# Substitutions in a minibinder against a Pseudonocardia polyketide cyclase

The binder covers a surface of a polyketide cyclase from an unclassified Pseudonocardia where arginine-rich strands and their loops lie beside a largely nonpolar helical stretch. It is a 64-residue minibinder with two helices joined by a loop.

Target sequence: MRTPTASATTTVAASPETVYHLVSDLPRMGEWSPENTGGRWVGTPTGPVVGARFAGTNRRGLRRWPTTTVVTDATPGRRFAFETRLGPVTAAEWIYEITPTGTGCEVTESWVDLRRAPVVAIGRVVTGVRDRAAFTRDMLTTTLEKLKATAERED

Starting binder sequence: SEDEKEYKELVEIVQKAVSNQVDDSKEFLEKTDDADEYYKYKDDFQLSIYDLILKFFERIKKRR

Here is the predicted structure of the unmutated complex.
């Protein structure tokens, strides 16, 4: 089990199933992600199952970049994880863990930095972010706040 | 410095290429919905970015 480079946790007054449906619906990720603007499933399968491939788009200010994503865990109501790739190399793993509580659930979003030096350099140029870990820590909180609001509204 | 100017030029080239890739990727997917073909296409693009960066560092190394 990899130790996350950054993670954040929030409580959500919605069922684990509601939260799982949202985090696994990658085309909607732009509704709570600070950088991702959505995308589409490529080929088959066309939904959130292990091995599914997703073509994502991202933006930060005036910068835009595409990502490719492969789903690595799809455990309804419990866990959803995927890897983002930069060409043939994996750049990161994103993990959503959902734990039932008496009044809803607890949601943890984790990021594992898998970049090596050449990928780090490219990422700084492409995104304009010099310290990806610090940036990601701040953005995990924002993402979870928006996800919480959406889940509680749609539950 | 001369190295700093060349670095800034590299950054601009890479940023533009990657930004254009967003639109190029959408056009590619309009023609095919095959994940293996799409990932090969993306692999080839990323390798071209690596090549640009490696060539820059080789030039800088030769000047030393």
């Amino acid at each position: 089990m990899r130790t996350p480079t950054a993670s954040a946790t929030t409580t959500v007054a919605a069922s684990p199933e509601t939260v799982y449906h949202l985090v696994s619906d990658l085309p909607r990720m732009g509704e709570w992600s600070p950088e991702n603007t959505g995308g589409r499933w490529v080929g088959t399968p066309t939904g959130p199952v292990v091995g599914a491939r997703f073509a994502g788009t991202n933006r930060r200010g005036l910068r835009r970049w595409p990502t490719t994503t492969v789903v690595t865990d799809a455990t309804p109501g419990r866990r959803f994880a995927f890897e983002t790739r930069l060409g043939p190399v994996t750049a990161a793993e994103w993990i959503y863990e959902i734990t039932p509580t008496g009044t809803g659930c607890e949601v943890t979003e984790s990021w594992v930095d898998l970049r090596r030096a050449p990928v780090v350099a490219i990422g700084r140029v492409v995104t304009g972010v010099r310290d990806r870990a610090a940036f990601t820590r701040d953005m995990l909180t924002t993402t979870l706040e928006k996800l919480k609001a959406t889940a509680e509204r749609e539950d | 410095s001369e190295d700093e100017k060349e670095y800034k030029e590299l950054v601009e080239i890479v940023q533009k290429a990657v930004s254009n890739q967003v639109d190029d990727s959408k056009e590619f997917l309009e023609k095919t919905d095959d994940a293996d073909e799409y990932y090969k296409y993306k692999d080839d693009f990323q390798l071209s970015i690596y090549d640009l960066i490696l060539k820059f560092f080789e030039r800088i190394k030769k000047r030393r």

All structures and outcomes here are computed predictions, and none is a laboratory measurement. Each candidate makes one substitution in the baseline, the best design so far, and is ranked against it.

## Candidate 1: D34->E

Binder D34, in the loop, only grazes target V42. What does lengthening it to glutamate do?

Result: The candidate ranks far lower, with no reliable pose. The old residue's marginal contact does not explain such a drop.

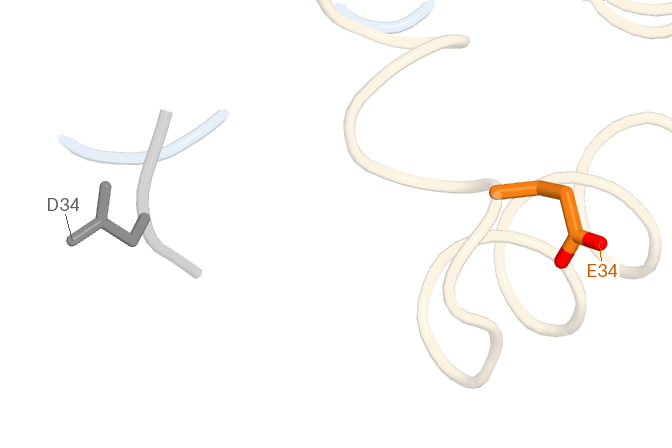
D34->E overlaid on the baseline pose, with the old side chain gray and the new orange; target residues, blue in these close-ups, are too distant to appear. Throughout, dashed lines are the polar contacts of just the one model drawn; some don't hold up in repeat predictions, and the text doesn't count them.

## Candidate 2: D33->W

Binder D33, also in the loop, forms a salt bridge with target R40 and hydrogen-bonds to the target G43 backbone. How does tryptophan fare here?

Result: It ranks far lower, and its placement is uncertain. The large ring probably cannot fit where the loop meets the target.

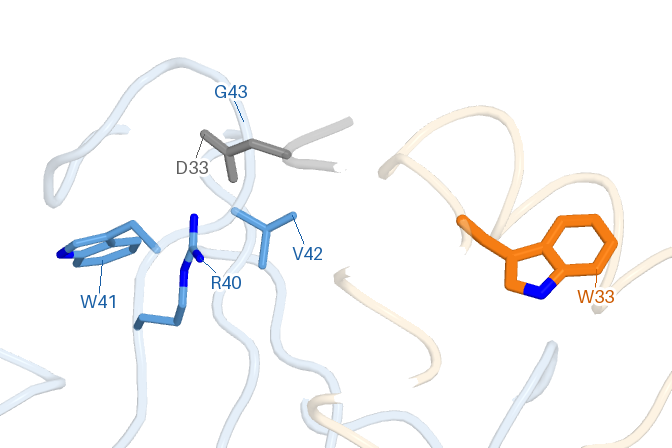
D33->W overlaid on the baseline pose, beside target R40, W41, V42 and G43.

## Candidate 3: A35->M

Binder A35, early in helix 2, rests against target V42 and R53. What happens with methionine?

Result: The design ranks lower and has no dependable pose. The space may suit only a small side chain.

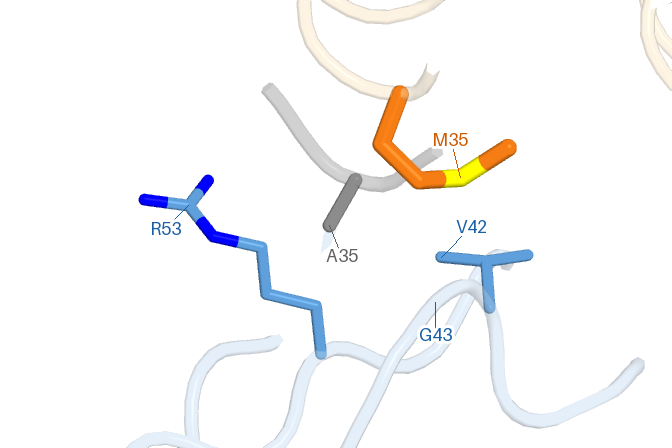
A35->M with target V42, G43 and R53.

## Candidate 4: Q46->L

Binder Q46, in helix 2, lies against target L86 and G87. What follows from making it nonpolar?

Result: The rank barely moves. Leucine touches the same residues, suggesting that the amide is dispensable. Q46 stays.

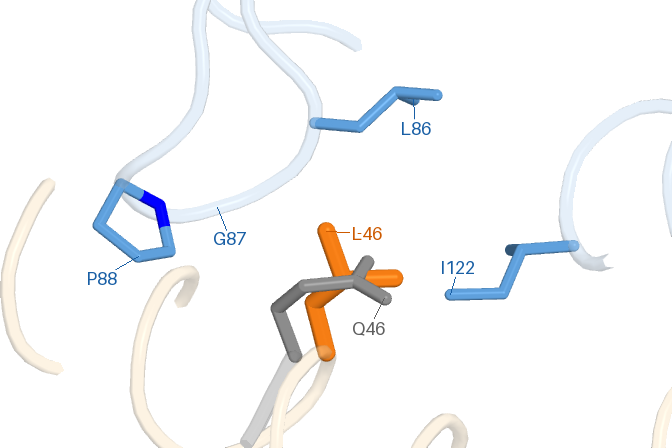
Q46->L with target L86, G87, P88 and I122.

## Candidate 5: K42->V

Binder K42, in helix 2, contacts target P66 and T68. How does a short, uncharged valine compare?

Result: This candidate ranks higher and becomes the baseline. Valine keeps the T68 contact, while helix 1 adjusts: binder Y7 reaches target V125 as binder V11 leaves it, and binder Q15 meets target R63. Removing a positive charge near an arginine-rich surface plausibly helps.

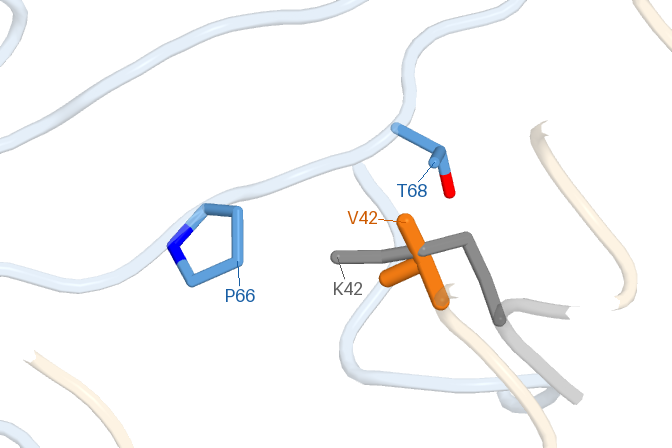
K42->V with target P66 and T68.

## Candidate 6: D34->E

With valine at binder position 42, D34 still just brushes target V42. What does glutamate do in this setting?

Result: The ranking is essentially unchanged, so D34 stays. Glutamate's contact is equally faint. The contrast with candidate 1 suggests that a substitution's effect can depend on the rest of the binder.

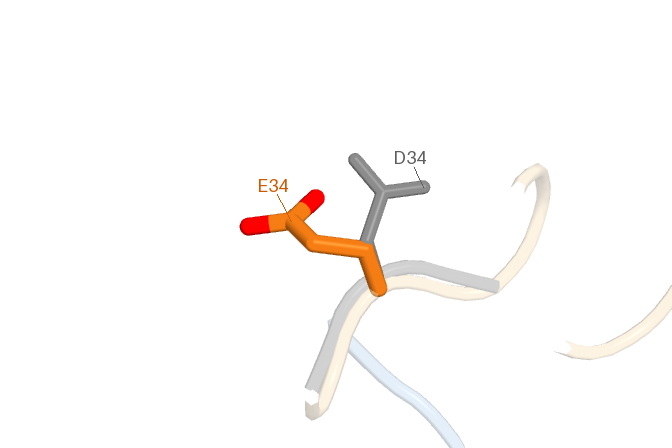
D34->E, with no target residue near enough to draw.

## Candidate 7: K16->E

Binder K16, in helix 1, has no consistent target contact. Does reversing its charge matter?

Result: It ranks about level and is not kept. Glutamate also makes no lasting contact, so the charge is probably too remote to matter.

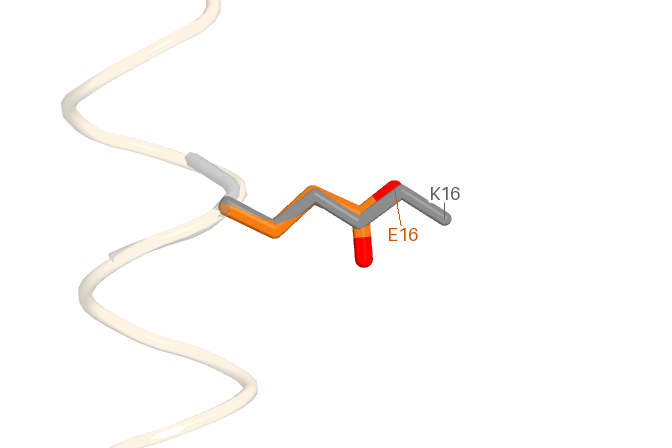
K16->E, with no target residue in range.

## Candidate 8: Q46->K

In this baseline, binder Q46 touches target G87 and hydrogen-bonds to the backbone of target P66 and G87. What does lysine do?

Result: The variant ranks far lower. Lysine contacts target L86 and bonds to the target R85 backbone, while binder D43 loses its salt bridge with R85. Since leucine was tolerated earlier, the added positive charge is the likelier cause than the lost hydrogen bonds.

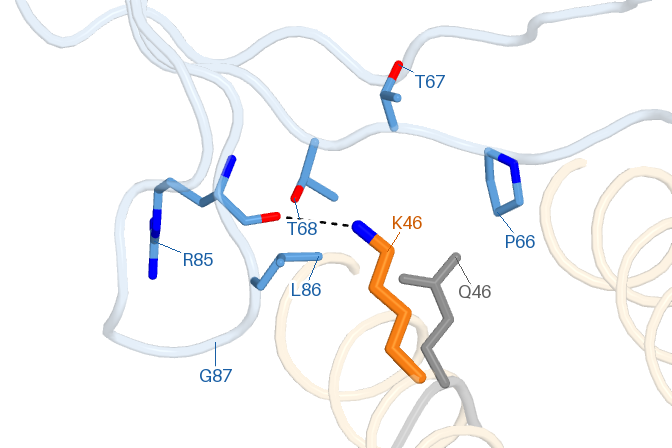
Q46->K with target P66, T68, R85, L86 and G87.

## Candidate 9: V22->P

Binder V22, in helix 1, nestles among target T57, R64, W65 and P66. How does proline compare?

Result: Proline ranks far lower, and no convincing pose emerges. It lacks the backbone NH that a helix uses, so it probably distorts a closely fitted contact.

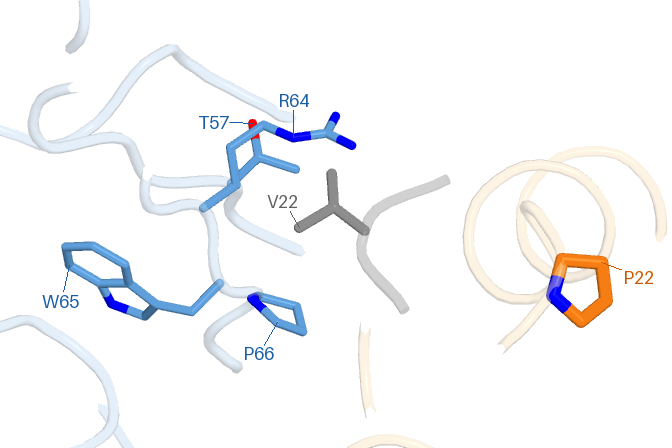
V22->P overlaid on the baseline pose, beside target T57, R64, W65 and P66.

## Candidate 10: Q21->A

Binder Q21, in helix 1, touches target P66. What does trimming it to alanine change?

Result: The two designs rank about the same, and Q21 remains. Alanine loses the P66 contact, which apparently contributes little.

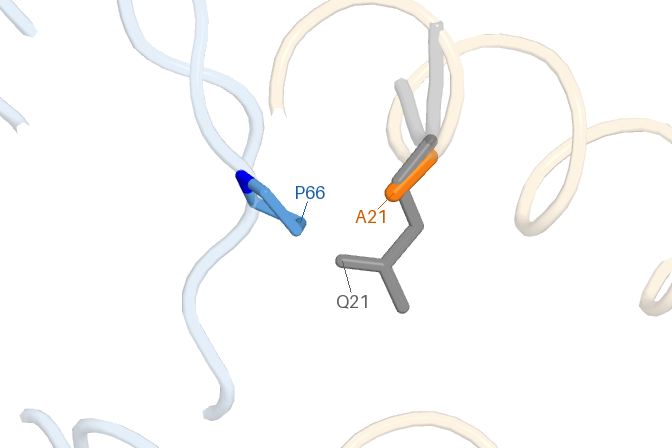
Q21->A with target P66.

## Candidate 11: Y39->I

Binder Y39, in helix 2, lies against target R53, T68 and R85 and hydrogen-bonds to the backbone of target F54 and T69. What happens with isoleucine?

Result: Isoleucine ranks higher and joins K42->V in the baseline. It keeps the R53 and T68 contacts but gives up R85 and the hydrogen bonds, while binder Y50 gains contact with target P88. The smaller side chain may let helix 2 settle more comfortably.

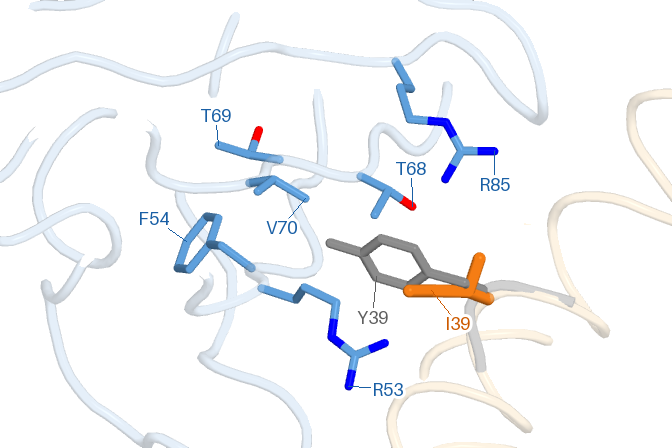
Y39->I with target R53, F54, T68, T69 and R85.

## Candidate 12: S19->D

Binder S19, in helix 1, sits against target R64 and hydrogen-bonds to it through both backbone and side chain. What does a negative charge do here?

Result: The candidate ranks lower. Aspartate forms a salt bridge with R64, but some of serine's hydrogen bonds disappear, as does the bond from binder Q15 to the target V125 backbone. Serine's close fit seems to matter more than charge pairing.

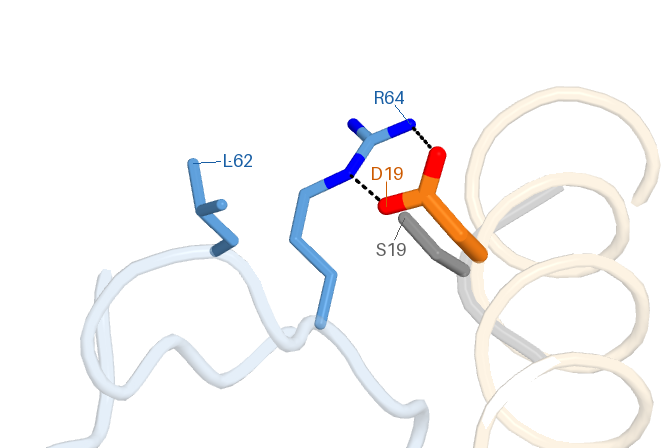
S19->D with target L62 and R64.

## Candidate 13: E2->K

Binder E2, at the start of helix 1, makes no regular target contact. What is the effect of lysine?

Result: The rank holds steady and E2 is retained. Lysine likewise stays clear of the target, which probably explains the indifference.

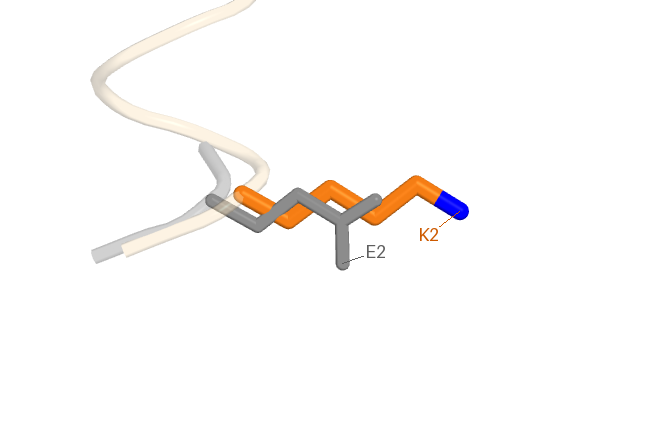
E2->K, with no target residue close enough to show.

## Candidate 14: D33->N

Binder D33 still pairs with target R40 and bonds to the target G43 backbone. How does its neutral counterpart fare?

Result: Asparagine ranks about even and is not adopted. It hydrogen-bonds to R40 and keeps the backbone-to-backbone link with G43, so the charge appears optional.

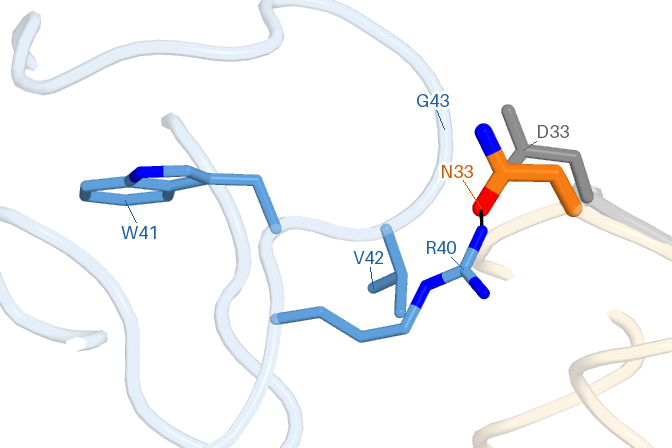
D33->N with target R40, W41, V42 and G43.

## Candidate 15: Y38->M

Binder Y38, in helix 2, leans on target A55. What follows when methionine replaces the ring?

Result: The design ranks far lower and cannot be placed reliably. The rigid ring may brace the interface in a way that a flexible chain cannot, though its modest contact leaves this uncertain.

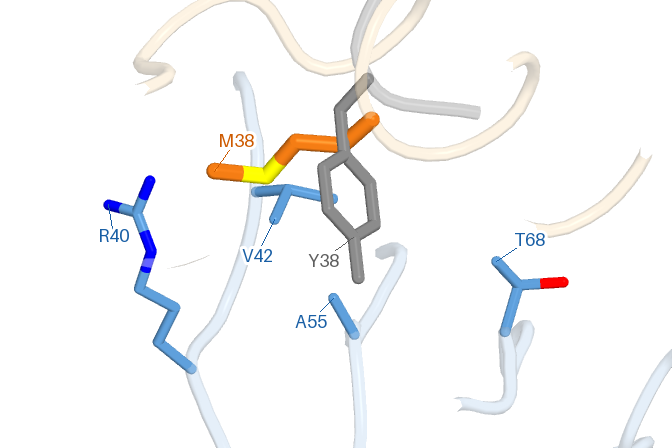
Y38->M with target R40, V42, A55 and T68.

## Candidate 16: Q46->R

Binder Q46 now touches only target G87. How does arginine compare?

Result: It ranks lower. Arginine contacts target L86 and G87, but binder Y50 loses target L86 and P88, and binder L54 loses target I122. As with lysine, a long, positive side chain near target R85 seems to unsettle neighboring contacts.

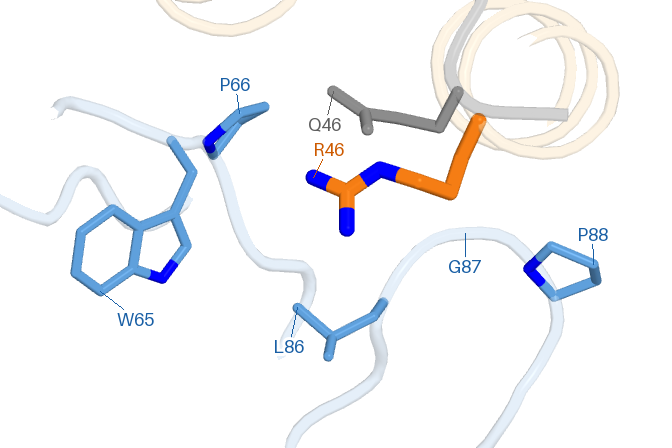
Q46->R with target W65, P66, L86, G87 and P88.

## Candidate 17: D33->S

Binder D33 links the loop to target R40 and G43. What does the shorter serine do?

Result: There is little change in rank, and D33 stays. Serine loses those bonds and only skims G43. They thus appear dispensable in this baseline, pointing to bulk as tryptophan's earlier problem.

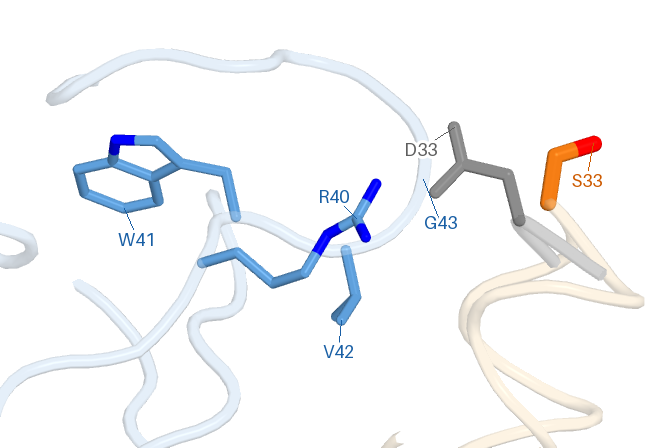
D33->S with target R40, W41, V42 and G43.

## Candidate 18: D23->Q

Binder D23, in helix 1, forms a salt bridge with target R64. What happens with neutral glutamine?

Result: Glutamine ranks lower. It makes no stable target contact, and hydrogen bonds from binder S19 to target R64 and from binder Q15 to target V125 are also lost. The salt bridge probably helps position helix 1.

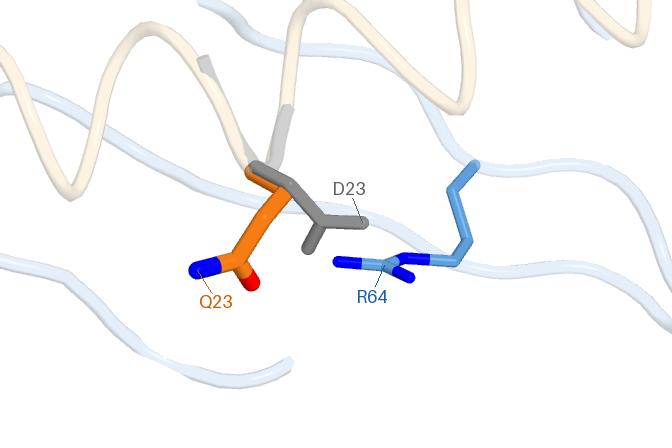
D23->Q with target R64.

## Candidate 19: V22->W

Binder V22 now sits against target T57, R64 and W65. What does the much larger tryptophan do?

Result: This variant ranks far lower. Tryptophan keeps those contacts and adds target P66, but binder V18 loses target W65 and binder Q15 loses its bond to target V125. The ring likely displaces helix 1; together with proline, this suggests that the site needs a compact residue compatible with a helix.

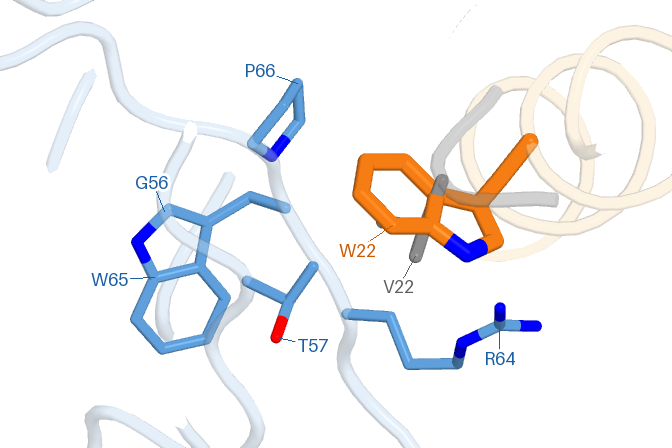
V22->W with target G56, T57, R64, W65 and P66.

## The final design

The best design is candidate 11, carrying Y39->I + K42->V. It ranks far higher than the start, and its interface is predicted with confidence.

Final binder sequence: SEDEKEYKELVEIVQKAVSNQVDDSKEFLEKTDDADEYIKYVDDFQLSIYDLILKFFERIKKRR

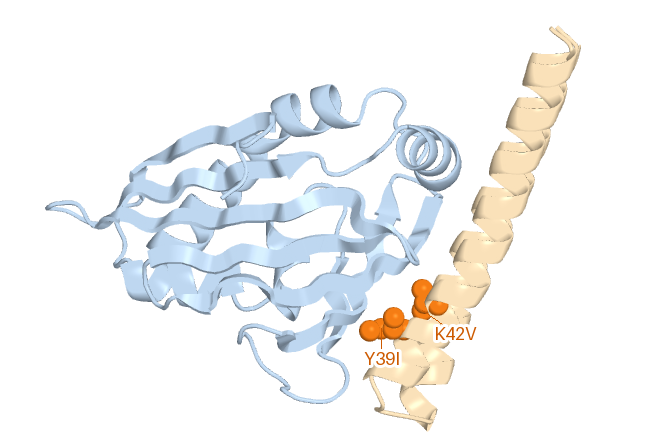
The final complex, with the target pale blue, the binder pale orange and the side chains that differ from the start as orange spheres.

## What this target wants

On helix 1, the predictions favor a compact valine at binder position 22 against target T57, R64 and W65, with S19 and D23 holding target R64. On helix 2, they favor small A35, aromatic Y38, branched nonpolar residues at 39 and 42 near target R53, T68 and P66, and an uncharged residue at 46.

The modelled interface also covers target V125 and I122 with nonpolar and aromatic side chains, including binder V14, Y50, I53 and F57. Binder D36 and D43 pair with target R53 and R85. None of these binder positions was varied, so their importance is inferred from contacts alone.

Binder positions 2, 16 and 21 appear tolerant, and 33 accepts small polar residues. The predictions argue against bulk at 22, 33 and 35, proline at 22, aspartate at 19, positive charge at 42 or 46, and losing the acid at 23 or the ring at 38. Overall, they favor a close fit with well-placed charges over simply adding contacts.